User: The target is a bacterial HEAT repeat domain-containing protein: MRRAVTEGLRIWTSRDYFKQHPEIAVQLLSKLNDDESEYVRKSVGNALKDISKKHEKLVINELEQWDLSKKTINQVYKYAMKYIQKKGGHAL

The starting binder is an antibody Fv: VH: QVQLVQSGAEVKKPGASVKVSCKAFGYTFTSHYMHWVRQAPGQGLEWVGWINPNSGITRYAQKFQGRVTMTRDTSISTAYMELSRLRSDDTAVYYCARLNIELGGAAFAYWGQGTMVTVSS VL: DIQMTQSPSSVSASVGDRVTIACQASQSIGNLLNWYQQRPGKAPQLLIYKASTLASGVPSRFSGSGSGTDFTLTINSLQPEDFATYYCQQRYLSDRTFGGGTKLEIK

Backbone model:
Amino acid sequence: MRRAVTEGLRIWTSRDYFKQHPEIAVQLLSKLNDDESEYVRKSVGNALKDISKKHEKLVINELEQWDLSKKTINQVYKYAMKYIQKKGGHAL
Amino acid sequence: QVQLVQSGAEVKKPGASVKVSCKAFGYTFTSHYMHWVRQAPGQGLEWVGWINPNSGITRYAQKFQGRVTMTRDTSISTAYMELSRLRSDDTAVYYCARLNIELGGAAFAYWGQGTMVTVSS
Amino acid sequence: DIQMTQSPSSVSASVGDRVTIACQASQSIGNLLNWYQQRPGKAPQLLIYKASTLASGVPSRFSGSGSGTDFTLTINSLQPEDFATYYCQQRYLSDRTFGGGTKLEIK
């Protein structure tokens, strides 16, 4: 199921391969940013948030390409940005 | 048709601040990041930073940290870049630019006309 | 940060010549490299994205190649309107960085 893929990718961020290739994890997660399931979208957003703790610029590079006028995509974006927002944002 | 229209040229003294505006047309202003890029006379392009107009979150190039502030007014679809404590080497044309996310390569496809900021005593 | 090194800084060539401009990234960026053309007094214009894909309306005499760290912009059969400065730009990280530019002067 798509949920198992997103949870697997969250686990994968701690593995040596994805520590060396976080761009692949980000690309895979981005394909699910408009998934019909809110649970899948939440999992995707949280996985991107976790990646952003060590790879902020890579994650933002992907997120800035998203169409935030779509409510579903914007929801994932908000989850994904939670760590970045805490770290540096004053204008929220 | 996407269009970015910037405020007019500015002449400032060292130590002053300048605020450049960029009004967006032809798209949903809050759905796309706005970037700022500058170019000193006879020099190359230099990225200044971006703002997400929806959230107000910003990121600046290290060189400009502490001197640049990017803001927006969503009610008039306008982004702003303010640069403080101006020096003569801040003399440049300042551009706003937006990515075209439909290209899949996310490139600056839309540019404002540029705003010349001259800093002289 | 990813440093972009562009060479040469200027080139002088004749109409009809083939011109090659190089761009090197300080780390691998895959194919996430853009090229811009800037004519004097004008804003930059997108020429090529994803290293090799021509933007809409760009003449076929322009081509881009490369991946990883080494990239090339080629102009076949140089025309008078190609007199401009050319910039490469990485889009792999959100901290966009540009090459120093290559000024193309027509003899």

Where do they meet?

Expert: Mainly along the target helix that runs through K57, I60, N61, E64 and Q65, with further contacts in the following loop and around Y77 and M81. All structures and binding effects here are computed, not measured. Binder residues carry HC or LC for heavy or light chain, and unprefixed residues are the target's. Numbering is sequential along each chain.

User: How does binding shift, if at all, with HC I57V plus LC R91Y?

Expert: HC I57 rests against M81, Q85 and L92, while LC R91 hydrogen-bonds to Q65 and, through its backbone, to N61. Predicted binding shifts downward, so the starting design remains the incumbent, the best so far. No reliable pose emerges, and either replacement could be responsible.

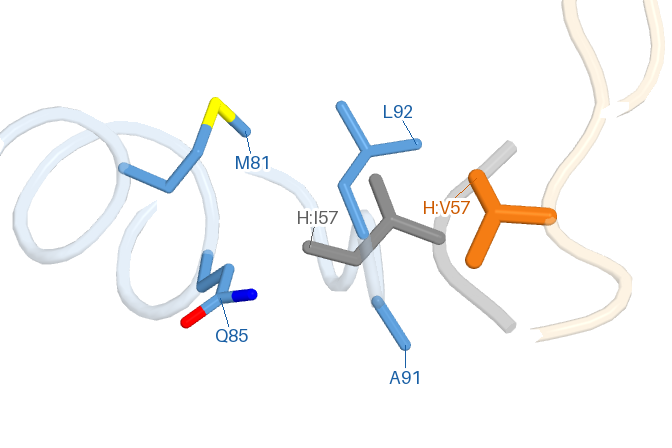
HC I57V near M81, Q85 and L92, with the old side chain gray, the new one orange and target residues blue. In every panel, a dashed line is a polar contact in that particular model; the text goes by what most predictions agree on, which may be fewer bonds.

User: Predict the consequence of HC Y33L for target engagement.

Expert: HC Y33 lies against E64 and hydrogen-bonds to Y77. Engagement is predicted to weaken. The candidate's contacts are uncertain, but leucine may be a poor substitute for the broad, flat surface of an aromatic ring.

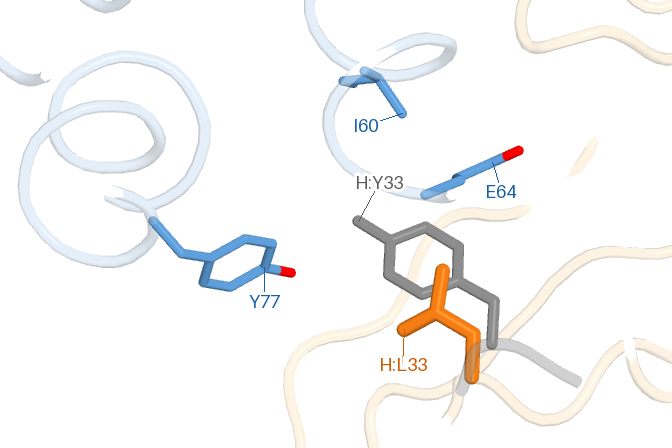
HC Y33L beside I60, E64 and Y77.

User: By your best estimate, does HC I57W with HC L99D strengthen, weaken or preserve binding?

Expert: HC I57 meets the M81 patch, and HC L99 touches E64. The pair weakens binding, by this computed estimate. There is no dependable pose to inspect. Tryptophan might crowd its neighbours, or aspartate might repel the similarly charged E64.

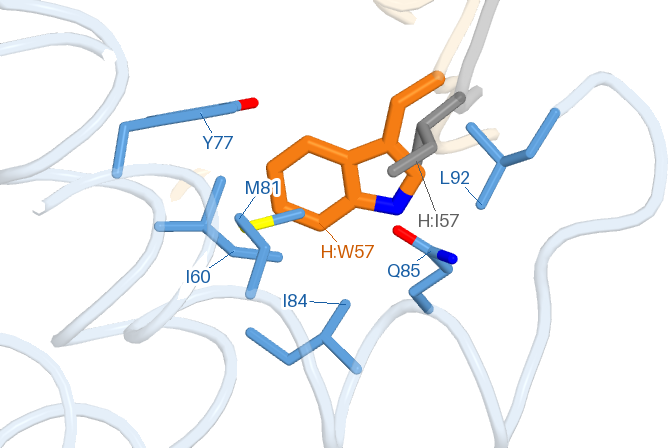
HC I57W overlaid on the incumbent's pose, near Y77, M81, Q85 and L92.

User: Good or bad for binding: LC Y92H?

Expert: LC Y92 leans on L58, and its backbone hydrogen-bonds to N61. Bad, the prediction says. Histidine's placement is unresolved, though a smaller, more polar ring plausibly covers a leucine less well.

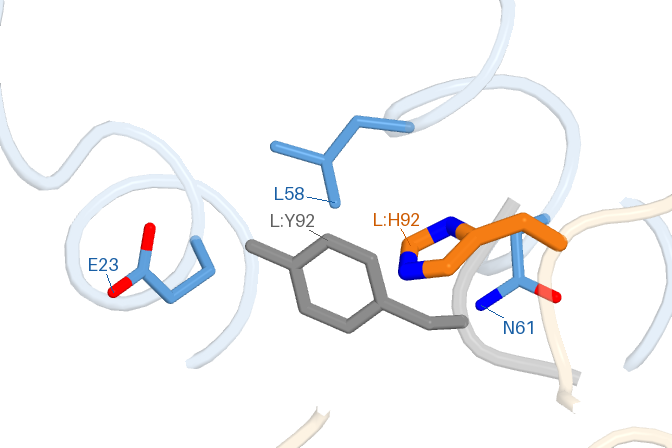
LC Y92H overlaid on the incumbent's pose, with E23, L58 and N61.

User: Is the LC D95L candidate a stronger binder?

Expert: LC D95 sits against K57 and forms a salt bridge with it. No, the candidate is predicted to be weaker. Its geometry is unclear, but leucine has no charge to pair with the lysine, which may explain the loss.

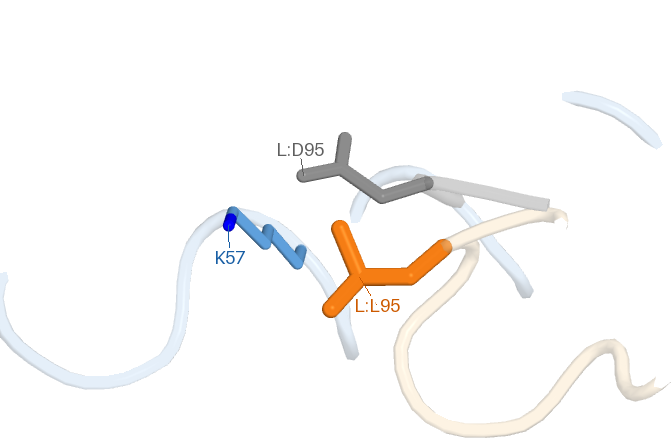
LC D95L overlaid on the incumbent's pose, beside K57.

User: Pick the word for binding with LC S94W: stronger or weaker?

Expert: LC S94 nestles against I60 and N61 and makes a backbone-to-backbone hydrogen bond with K57. Weaker, as modelled, and without a trustworthy pose. Where two backbones approach this closely, there is probably little room for tryptophan.

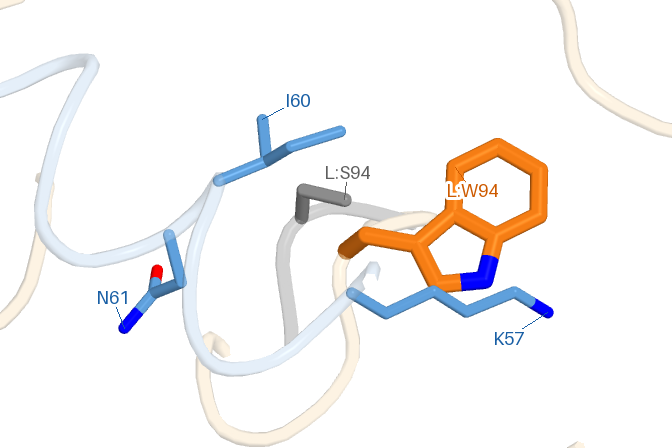
LC S94W overlaid on the incumbent's pose, among K57, I60 and N61.

User: Can you tell me whether binding shifts with LC D95S?

Expert: This again removes the aspartate paired with K57. Binding shifts downward in the prediction, with the new contacts undetermined. Both a greasy and a small polar replacement fall short, suggesting that the negative charge is what matters.

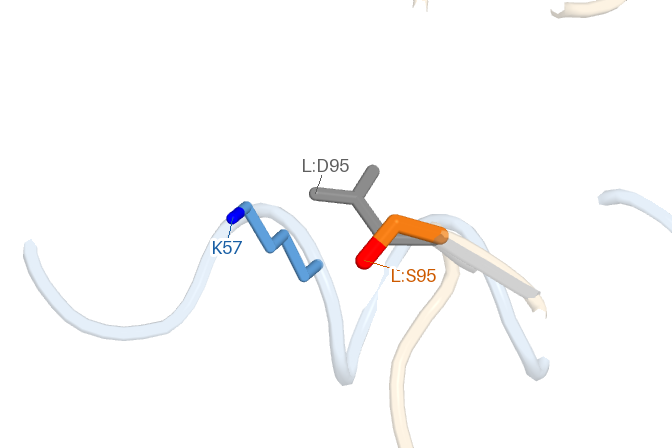
LC D95S overlaid on the incumbent's pose, next to K57.

User: What consequence do you predict for HC I57G?

Expert: The isoleucine covers M81, Q85 and L92. Weaker engagement is expected. The candidate cannot be placed reliably, but glycine has no side chain, so it likely gives up that packing and may loosen the loop as well.

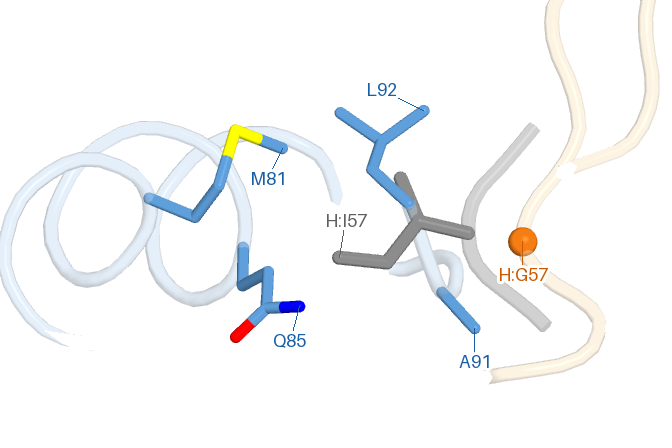
HC I57G with M81, Q85, A91 and L92.

User: Would you estimate that LC L93I strengthens, weakens or preserves binding?

Expert: LC L93 presses on K57 and L58. The replacement weakens binding, by this prediction, and there are no dependable contacts to explain why. Isoleucine is the same size but branches nearer the backbone, so shape may matter here.

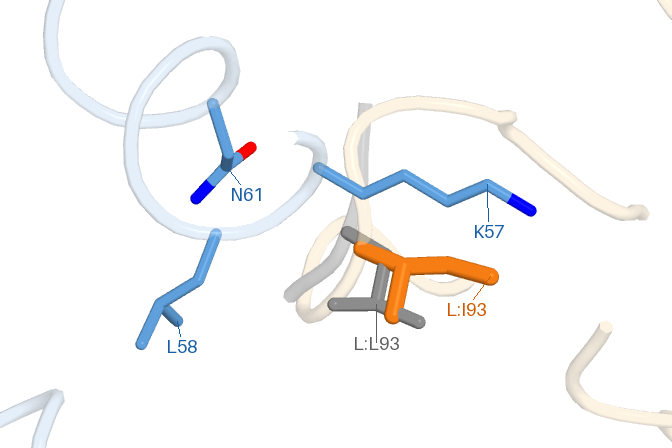
LC L93I overlaid on the incumbent's pose, near K57, L58 and N61.

User: Is HC Y33K together with HC W50V good or bad for binding?

Expert: HC Y33 contacts E64 and Y77, and HC W50 lies on I60. Bad, as computed, with no settled arrangement on the target. Removing two aromatic side chains probably strips away much packing surface, although their effects cannot be separated.

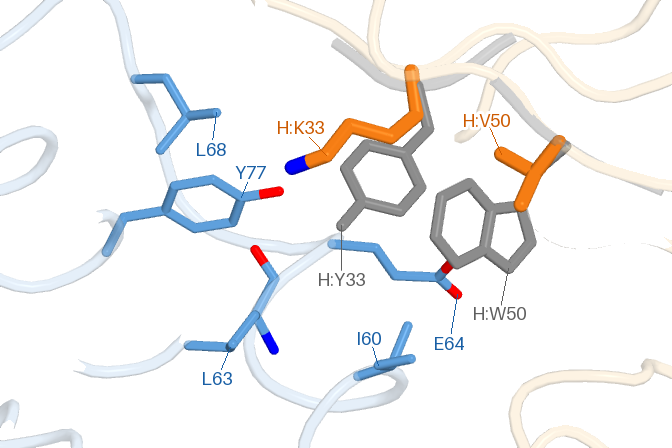
HC Y33K and HC W50V overlaid on the incumbent's pose, near I60, E64 and Y77.

User: Do LC R91H and LC S94I together make a stronger binder?

Expert: LC R91 hydrogen-bonds to N61 and Q65, and LC S94 fits against K57, I60 and N61. No, the modelled binder is weaker. Its pose is uncertain. Histidine may not reach Q65, or isoleucine may be too bulky for the serine's place.

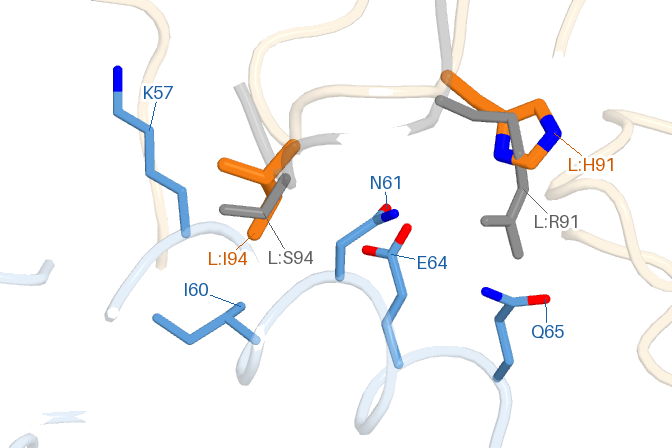
LC S94I and LC R91H with K57, I60, N61 and Q65.

User: Stronger or weaker with LC R96Y?

Expert: LC R96 makes a hydrogen bond to N61 and a salt bridge with E64. Weaker is the prediction, so the starting design is still the incumbent. Tyrosine's contacts cannot be read with confidence, but losing the positive charge opposite E64 is a likely cost.

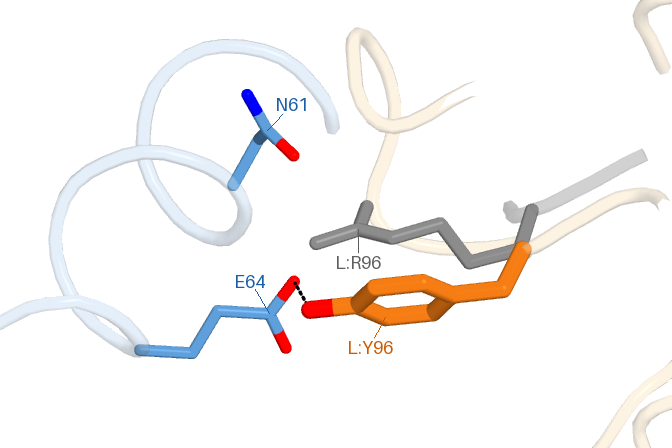
LC R96Y beside N61 and E64.

User: How, if at all, does binding shift with HC S31G plus HC Y33F?

Expert: HC S31 only grazes the loop from W66 to S69, while HC Y33 touches E64 and hydrogen-bonds to Y77. Predicted binding shifts sharply upward, and this candidate becomes the incumbent.

HC G31 forms a backbone-to-backbone hydrogen bond with L68, HC F33 lies against E64, L68 and Y77, and HC T28 now meets S69. Glycine's flexibility may let the two loops draw together, while phenylalanine keeps the ring that leucine and lysine lack and may suit the nonpolar L68. Neither replacement appears alone, so the gain belongs to the pair.

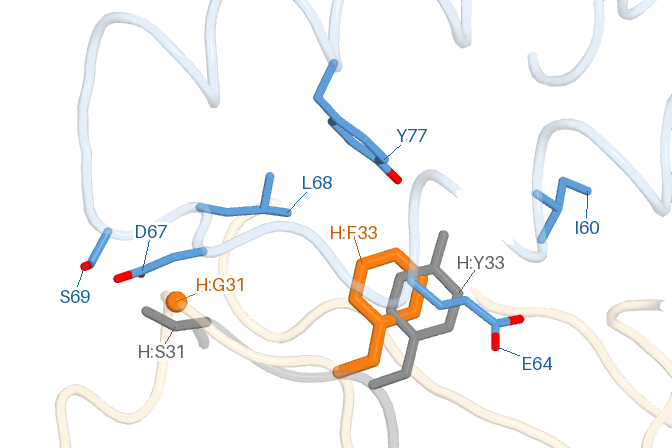
HC Y33F and HC S31G with E64, L68, S69 and Y77.

User: Predict what adding HC S55D to that incumbent does to engagement.

Expert: HC S55 has no consistent contact with the target. Stronger engagement is predicted, and the replacement is carried forward. HC D55 hydrogen-bonds to Y77, and HC I57 regains the contact with M81 seen in the starting design. A carboxylate is a good acceptor for a tyrosine hydroxyl, so it may supply the partner Y77 loses with HC Y33F.

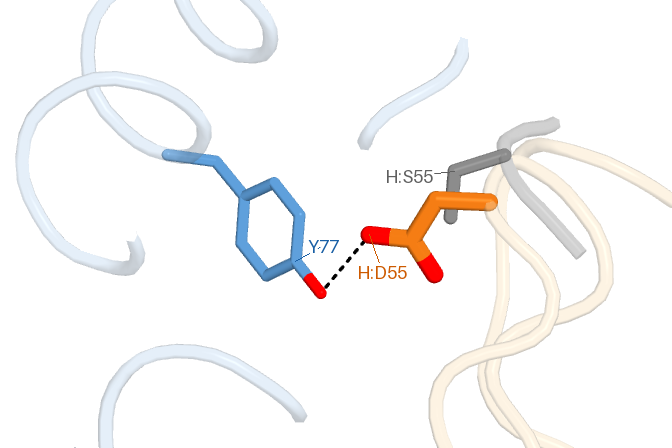
HC S55D beside Y77.

User: What is your best estimate for HC N52V on top of those: does it strengthen, weaken or preserve binding?

Expert: HC N52 also hydrogen-bonds to Y77. The replacement strengthens binding, by this computed estimate, and joins the incumbent. HC V52 merely brushes L68 and Y77, so its own contacts hardly explain the gain. However, HC F33 now reaches I60, and HC D55 settles against Y77. Valine may help its neighbours fit, with the asparagine's bond dispensable once HC D55 is present.

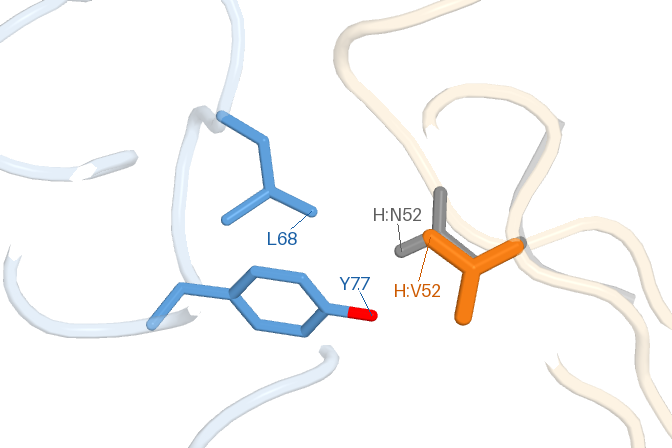
HC N52V near L68 and Y77.

User: Which design comes out best overall?

Expert: The one carrying HC S31G, HC Y33F, HC N52V and HC S55D. It is predicted to bind far better than the start, with a confidently modelled interface.

Its sequence is: VH: QVQLVQSGAEVKKPGASVKVSCKAFGYTFTGHFMHWVRQAPGQGLEWVGWIVPNDGITRYAQKFQGRVTMTRDTSISTAYMELSRLRSDDTAVYYCARLNIELGGAAFAYWGQGTMVTVSS VL: DIQMTQSPSSVSASVGDRVTIACQASQSIGNLLNWYQQRPGKAPQLLIYKASTLASGVPSRFSGSGSGTDFTLTINSLQPEDFATYYCQQRYLSDRTFGGGTKLEIK

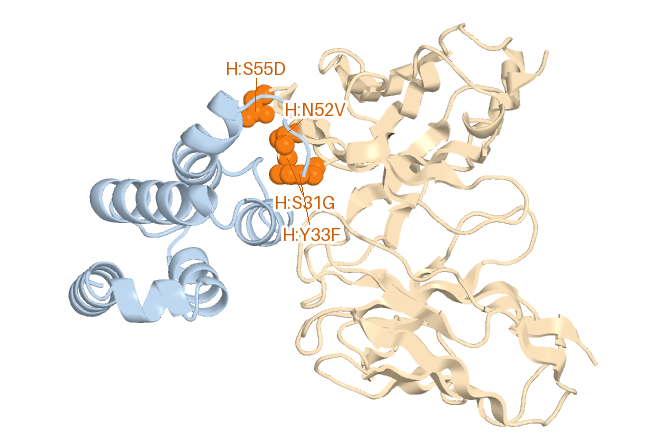
The whole final complex, with the target pale blue, the binder pale orange and side chains that differ from the start as orange spheres.

User: What does this target want from a binder?

Expert: Along the main helix, the predictions favor complementary charges, with acidic LC D95 opposite K57 and basic LC R96 opposite E64. They also favor keeping the close fit of that light-chain loop: LC R91 reaching Q65, aromatic LC Y92 and aliphatic LC L93 over L58, and small LC S94 against the target's backbone.

On the heavy chain, they favor flexible HC G31 together with aromatic HC F33, a hydrogen-bond acceptor for Y77 in HC D55 and, in that setting, small nonpolar HC V52. HC W50 covers I60, HC I57 covers M81, and HC H35 and HC L99 meet E64.

The predictions argue against neutralizing either of those salt bridges, adding bulk at LC S94, and trimming or reshaping the side chains over L58 and M81. They do not require every hydrogen bond to be kept, since the best design gives up both original bonds to Y77 for a new one and more packing.